We began with a nanobody of 112 residues, modelled against a bacterial Roadblock/LAMTOR2 domain-containing protein and lying across a patch of strands and the helix beside them. Every structure and every effect on binding here came from a prediction, and nothing was measured.

The target sequence was: MDSFSSGLSLLFEKMEMISQLFAEMSKNYNSIMIALFDAKGITIGEYYRPHLHLLEKMRIYQKYIDAQKKIIAENRTLLEFSDKFENGERYSGLVEVLKFGNLDFYLLFIIEEDEQNLGKTVEVLNKIESAKPQMENIILQLIQ

The starting nanobody was: EVQLVESGGGLVQAGGSLRLSCVASGITISDDSMAWYRQPPGNERDWVATIVEDWPRYADSVKGRFTVSRDNAKNTLYLQMNSLEPEDTATYYCWDLSYRIWGQGTLVTVSS

The predicted pose of the binder on its target:
């Protein structure tokens, strides 16, 4: 196995580990989407609810881009936004800056605004905090 | 140096109204996500209301009676509480997303 081929295998393995972590995290919050991006917007790991449509993904991605710009412009590490899909479904999004090594990553956490999730921002932040050590361990193996 | 200070609590009879204030100092918190929580005596802290950008949200138990609002010029979050009930008796806390801080709380007692 040459070093280029083993590097790609490691990358896919670590991306899958991050994505599995997000699938597990989604169980407690009926999450629409959880994703980790690098500073350039490359997806490192992701979870989507079943049947999330392309137009819904594109709308969320645009809200994420706007949030990332505001975070950078205002030197924030965390931002919450709210929006709705064309079908009237409302959702909340959290964007948190995570620093692993000397690099910035952006965690996006999208939850449905329903009876179960409404008012759960503090609990979601605590869940993210609990997951940070595992994310960091995976990411540091990838970027070293 | 960054802190949130709640005020406006007190004793009020059922059916009455109160306006709570949460003044932020050490920072300007325009357009931040902020919330009100309350802790009834002997119980856990419950979510009451959140304002995200211009969009308020309310717990079902206060919907229609409470209004969250923000005055950016005064760096202050408000909770207008109308038609108060004894079940609204609690210490009310404001919370700020960006700094992940709580205020010290202000006690509201609603007598029957």
């Amino acid at each position: 196995m040459d070093s280029f081929s083993s590097g790609l295998s490691l990358l896919f393995e670590k991306m899958e580990m991050i994505s599995q972590l997000f699938a597990e995290m989604s169980k407690n919050y009926n999450s629409i989407m959880i994703a980790l991006f690098d500073a350039k917007g490359i997806t490192i790991g992701e979870y989507y609810r079943p049947h999330l449509h392309l137009l819904e993904k594109m709308r969320i991605y645009q809200k994420y881009i706007d949030a990332q710009k505001k975070i950078i412009a205002e030197n924030r590490t965390l931002l919450e936004f709210s929006d709705k899909f064309e079908n009237g479904e409302r959702y909340s999004g959290l964007v948190e800056v995570l620093k692993f090594g000397n690099l910035d990553f952006y965690l996006l956490f999208i939850i449905e605004e329903d009876e179960q999730n409404l008012g759960k921002t503090v609990e979601v932040l605590n869940k993210i905090e609990s997951a940070k050590p595992q994310m960091e361990n995976i990411i540091l193996q990838l970027i070293q | 140096e960054v802190q949130l200070v709640e005020s406006g609590g007190g004793l009020v009879q059922a059916g009455g109204s109160l306006r709570l204030s949460c003044v932020a100092s050490g920072i300007t918190i325009s357009d931040d996500s902020m919330a009100w929580y309350r802790q009834p005596p002997g119980n856990e802290r419950d979510w009451v209301a959140t304002i995200v950008e211009d969009w308020p949200r309310y717990a079902d138990s206060v919907k229609g009676r409470f209004t969250v609002s923000r005055d950016n010029a005064k760096n202050t979050l408000y909770l207008q509480m109308n038609s108060l009930e004894p079940e609204d008796t609690a210490t009310y806390y404001c919370w700020d997303l960006s700094y992940r801080i709580w205020g010290q709380g202000t006690l509201v007692t609603v007598s029957s």

Residues were numbered straight along each chain, without an antibody numbering scheme. From the nanobody's CDR1, S33 made a hydrogen bond to the target's E80. In CDR2, V52 rested on the target strand running from E80 to S82, W55 leaned on the target's R90, and R57 formed a salt bridge with its E113. CDR3 laid L97 against the strands and W95 against the helix, while its R100 reached the target's acidic E96 and E129. The framework took part too, with Y37 and W102 meeting the target's V122, and W47 meeting the target loop at L118 and G119.

At each step a script made one change to the best design so far, which I'll call the parent.

We started with V to P at position 52, in CDR2, and the variant was predicted to bind more weakly. Valine had lain against the target's E80, F81 and S82, whereas proline kept no lasting contact. Proline's side chain curls back onto its own backbone and restricts the loop, so it probably could not offer the strand the same nonpolar surface. The starting design remained the parent.

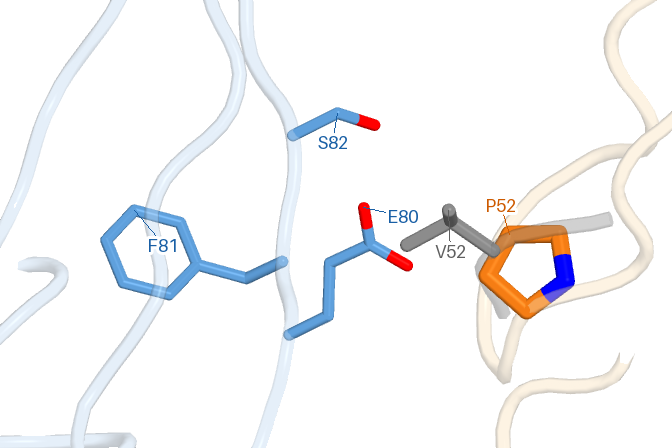
V to P at position 52, with the old side chain in gray, the new one in orange, and the target's E80, F81 and S82 in blue. Here and below, any dashes link polar atoms that lie close in one sampled model; only those that persist from model to model count as bonds in the text.

Next came S to D at position 98, in CDR3, which the calculation strongly disfavored. Serine had only grazed the target's R76 and L78, and with aspartate the nanobody could no longer be placed reliably. You might have expected a negative charge to do well near an arginine. The contacts did not explain the loss, and the change was dropped.

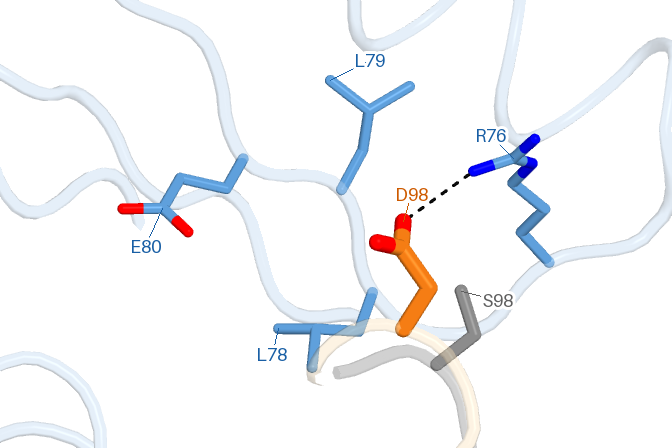
S to D at position 98, beside the target's R76, L78, L79 and E80.

With V to I at position 52, the nanobody was predicted to bind more tightly. Isoleucine touched the same target residues as valine had, namely E80, F81 and S82. It keeps valine's branched, nonpolar shape and adds a carbon, so a reasonable reading is that it filled the space over the strand more completely. This design became the parent, and I52 was carried forward.

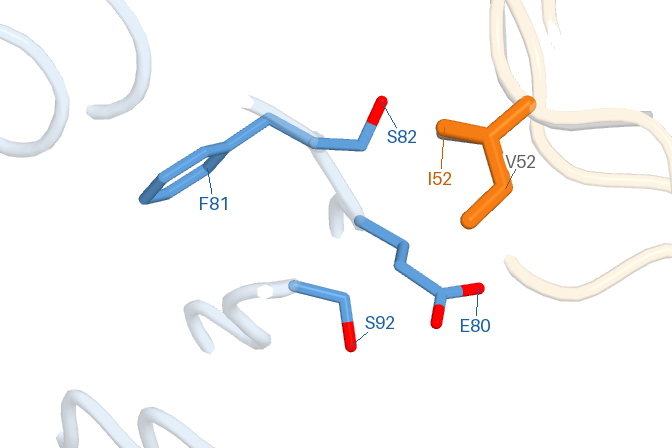
V to I at position 52, with the target's E80, F81, S82 and S92.

The following step, W to V at position 95 in CDR3, gave a design predicted to bind far worse. Tryptophan had covered T121, V122 and L125 on the target's helix, and the valine version yielded no trustworthy arrangement of the complex. Both side chains are hydrophobic, but valine was presumably much too small to replace a broad ring across that surface. W95 stayed.

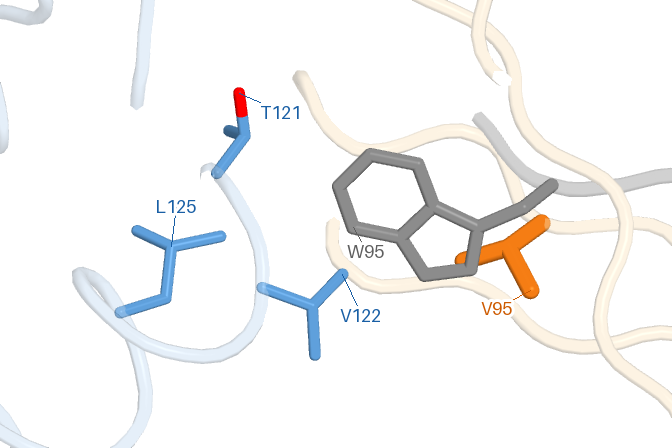
W to V at position 95, near the target's T121, V122 and L125.

Back in CDR2, R to S at position 57 was disfavored by the calculation. Arginine had lain along the target's E113 and L118 and paired its charge with E113. Serine made only glancing contact with those residues and with the target's R90, and the nanobody's S98 lost a hydrogen bond to the target backbone at L78. A small polar side chain may have left this loop poorly covered, although charge and packing went together, so this step could not separate their effects. The parent was kept.

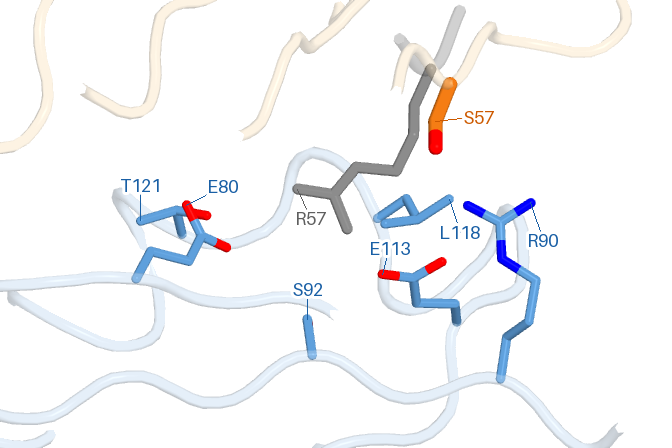
R to S at position 57, among target residues including R90, E113 and L118.

Then we had S to N at position 33, in CDR1, and predicted binding became much weaker. Serine had sat close against the target's E80 and hydrogen-bonded to it. With asparagine, the model could not settle on a position for the nanobody. Asparagine can donate hydrogen bonds too, so the likely difficulty was its greater bulk and different reach. The change was discarded.

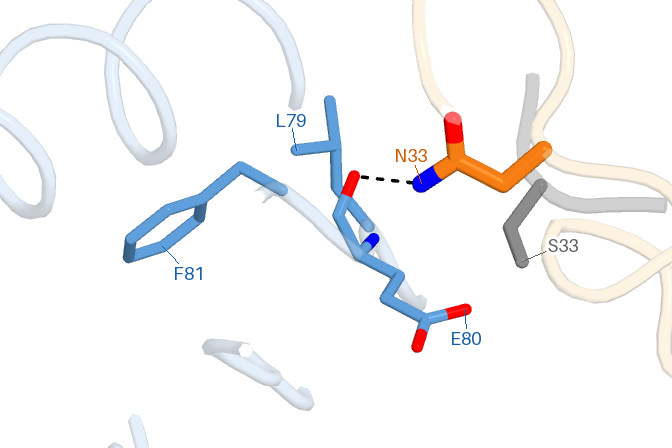
S to N at position 33, alongside the target's L79, E80 and F81.

Changing R to Y at position 100, in CDR3, left the nanobody predicted to bind far worse. Arginine had rested on the target's L78 and made salt bridges to E96 and E129, despite the positive K132 nearby. The tyrosine complex was too uncertain to read. A neutral ring would avoid repulsion from the lysine, but pairing with the glutamates seems to have mattered much more. We kept R100.

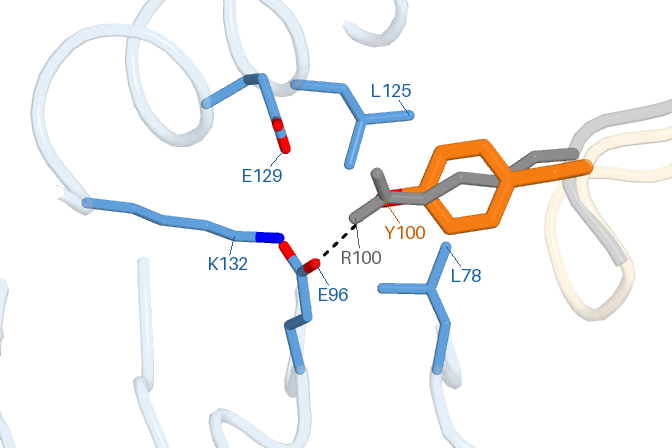
R to Y at position 100, with the target's L78, E96, L125, E129 and K132.

In the same loop, L to N at position 97 was heavily disfavored by the calculation. Leucine had nestled against the target's L78, L79, E80 and L94, a largely hydrophobic patch on the strands, and no dependable binding geometry emerged with asparagine. The two side chains have similar outlines, but burying an amide among leucines would strip away its water with little in return, which plausibly accounted for the loss. The parent stood.

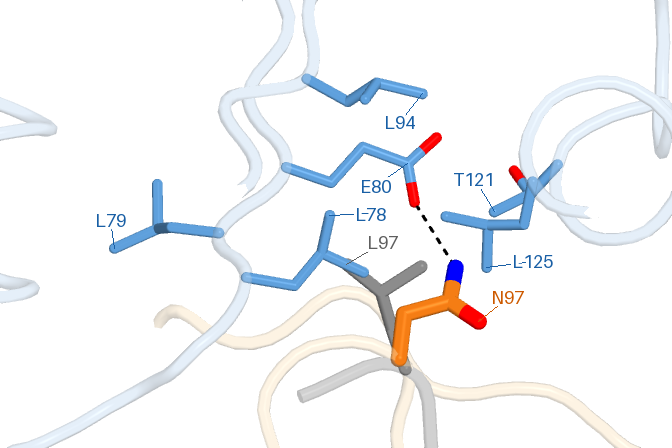
L to N at position 97, surrounded by target residues including L78, L79, E80 and L94.

The next step was S to G at position 33, and this variant was predicted to bind much more weakly. Glycine has no hydroxyl to continue serine's hydrogen bond with the target's E80, and the nanobody's placement became uncertain. It may also have loosened the backbone. Taken with the asparagine result, this suggested that being small was not enough, and that a well-placed hydroxyl mattered. Serine was retained.

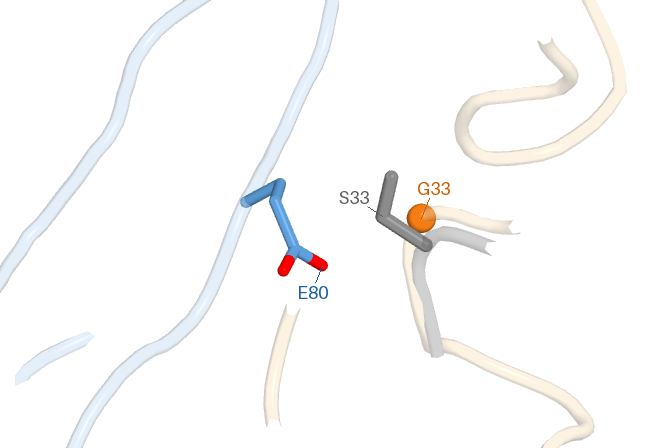
S to G at position 33, next to the target's E80.

For L to K at position 97, the prediction was far worse binding. Where leucine had fitted against the target's L78, L79, E80 and L94, lysine gave no credible model of the complex. Its chain has a hydrocarbon stretch, and E80 might have looked like a partner for its charge. As with asparagine, though, the likely cost was putting a water-loving group on a greasy patch. L97 remained.

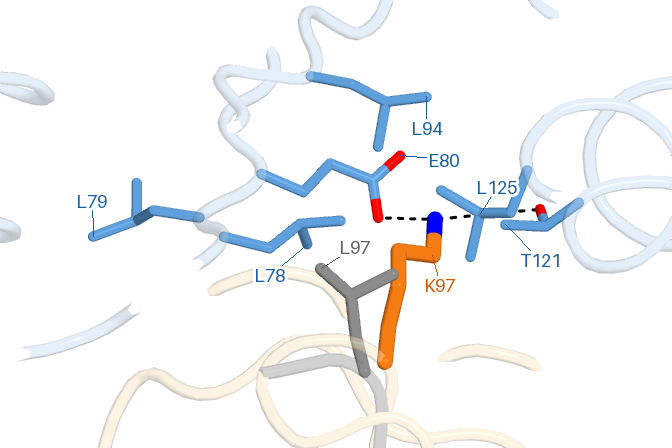
L to K at position 97, shown with the target's L78, L79, E80, L94, T121 and L125.

We then saw R to V at position 100, which the calculation disfavored by a wide margin. Valine just brushed the target's L78, and arginine's salt bridges to E96 and E129 were gone. A large neutral residue and a small one had now both fared badly here, which pointed to a need for length and positive charge together. The parent was unchanged.

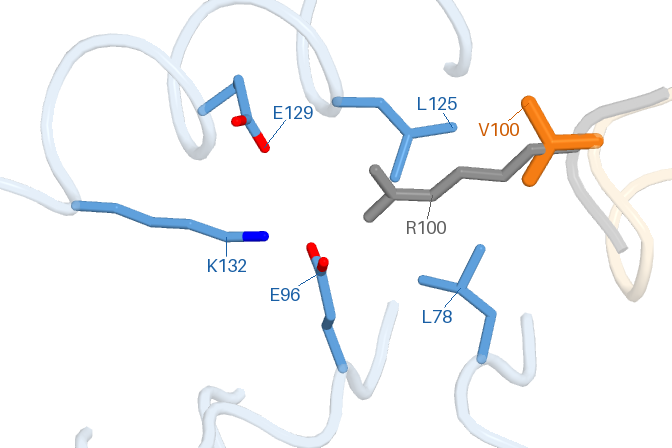
R to V at position 100, near target residues including L78, E96, E129 and K132.

Over in CDR1, S to V at position 30 left predicted binding about the same. Serine had made slight contact with the target's R76, and the valine variant formed a hydrogen bond to that residue through its own backbone. Such a bond does not call for a particular side chain, which fitted a tolerant position at the rim of the interface. With no clear gain, the change was not carried forward.

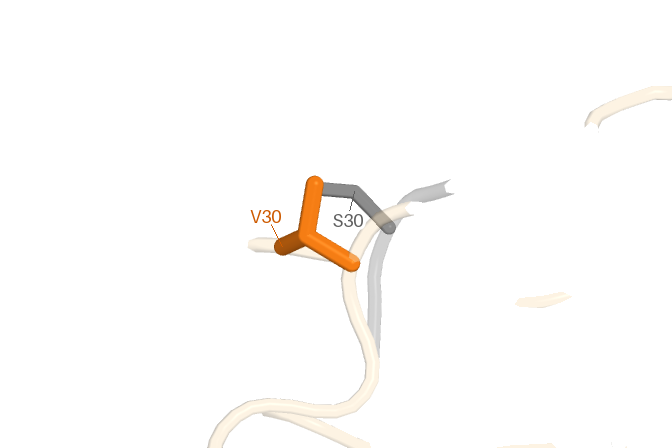
S to V at position 30, with no target residue near enough to be drawn.

After that came S to P at position 33, and the design was predicted to bind far more weakly. Serine's hydrogen bond to the target's E80 had no possible counterpart, since proline lacks both a hydroxyl and a backbone NH, and the model found no convincing way to seat the nanobody. Proline may have distorted the loop as well. Still, the simplest reading of asparagine, glycine and proline together was that none could copy serine's short reach to the glutamate. S33 stayed in place.

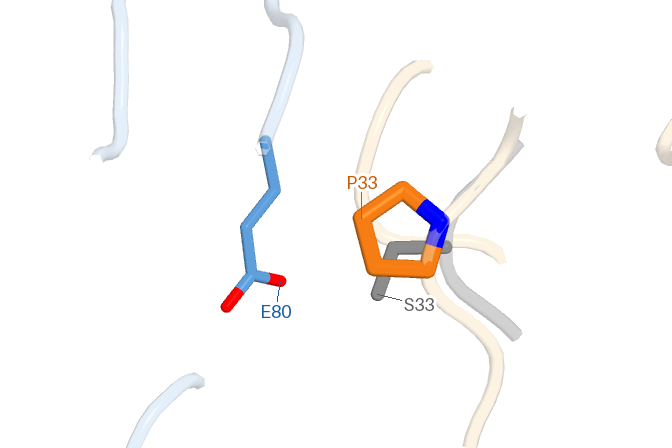
S to P at position 33, with the target's E80.

The step from R to V at position 57 produced a nanobody predicted to bind better. Valine gave up arginine's contact and salt bridge with the target's E113, but stayed against L118. Elsewhere, the framework's Y37 gained hydrogen bonds to the target's V122 backbone and to E123, against which it now also rested. The nanobody's W47 came away from the target's L118 and its I52 from S82, while its D60 was no longer close to the target's similarly charged E115.

Recall that serine at position 57 had also removed the salt bridge, and had been disfavored. The comparison suggested that nonpolar contact with L118 mattered more than the charge, and that a compact hydrophobic residue may have let the framework settle better onto the helix. V57 joined I52 in the new parent.

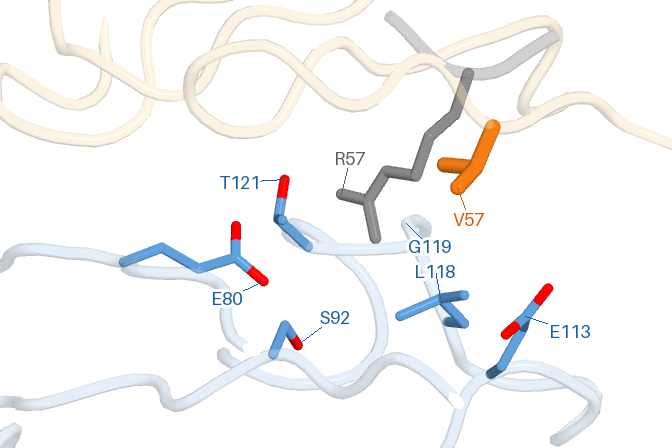
R to V at position 57, among target residues including E113, L118, G119 and T121.

On that parent, I to T at position 52 was strongly disfavored by the calculation. Isoleucine had been lying against the target's E80 and F81, and with threonine the complex could not be modelled with any assurance. Threonine is branched like valine and isoleucine, but carries a hydroxyl on one branch. Branching alone was therefore probably insufficient, and the surface by F81 seemed to call for hydrocarbon. I52 was kept.

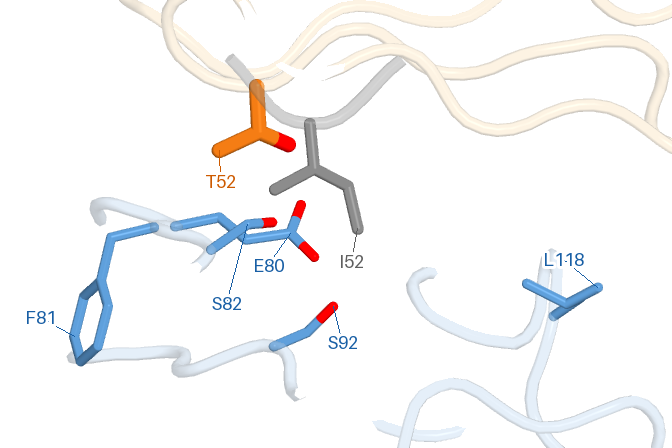
I to T at position 52, beside the target's E80, F81, S82, S92 and L118.

That left the best design with two changes, V to I at position 52 and R to V at position 57, both in CDR2. It was predicted to bind far better than the starting nanobody, although confidence in its modelled interface was only moderate.

Its sequence was: EVQLVESGGGLVQAGGSLRLSCVASGITISDDSMAWYRQPPGNERDWVATIIEDWPVYADSVKGRFTVSRDNAKNTLYLQMNSLEPEDTATYYCWDLSYRIWGQGTLVTVSS

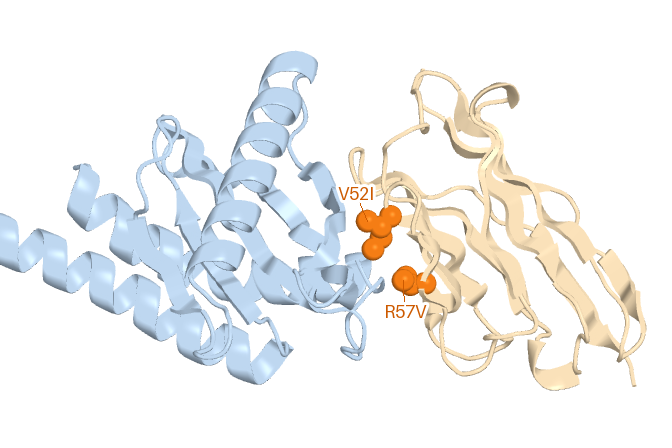
The whole final complex, with the target in pale blue, the nanobody in pale orange, and the changed side chains, I52 and V57, as orange spheres.

So what did this target want from a binder? The predictions favored well-fitted hydrophobic side chains on the nanobody: a broad tryptophan at 95 against the target's V122 and L125, a leucine at 97 on its leucine-rich strands, an isoleucine at 52 beside F81, and a compact valine at 57 against L118. Among the polar contacts, they favored a serine at 33 bonded to the target's E80 and a long, positive arginine at 100 reaching E96. The framework's Y37, W47 and W102 also lined the modelled interface, but were never varied.

The calculation disfavored polar or charged residues at 97, threonine or proline at 52, serine at 57, a much smaller side chain at 95, neutral replacements at 100, and every substitute tried for serine at 33. Position 30 tolerated valine, whereas aspartate at 98 was costly even though the serine there had made only light contact. On this evidence, the predictions favored preserving the contacts with E80 and E96 while refining the nonpolar fit of CDR2.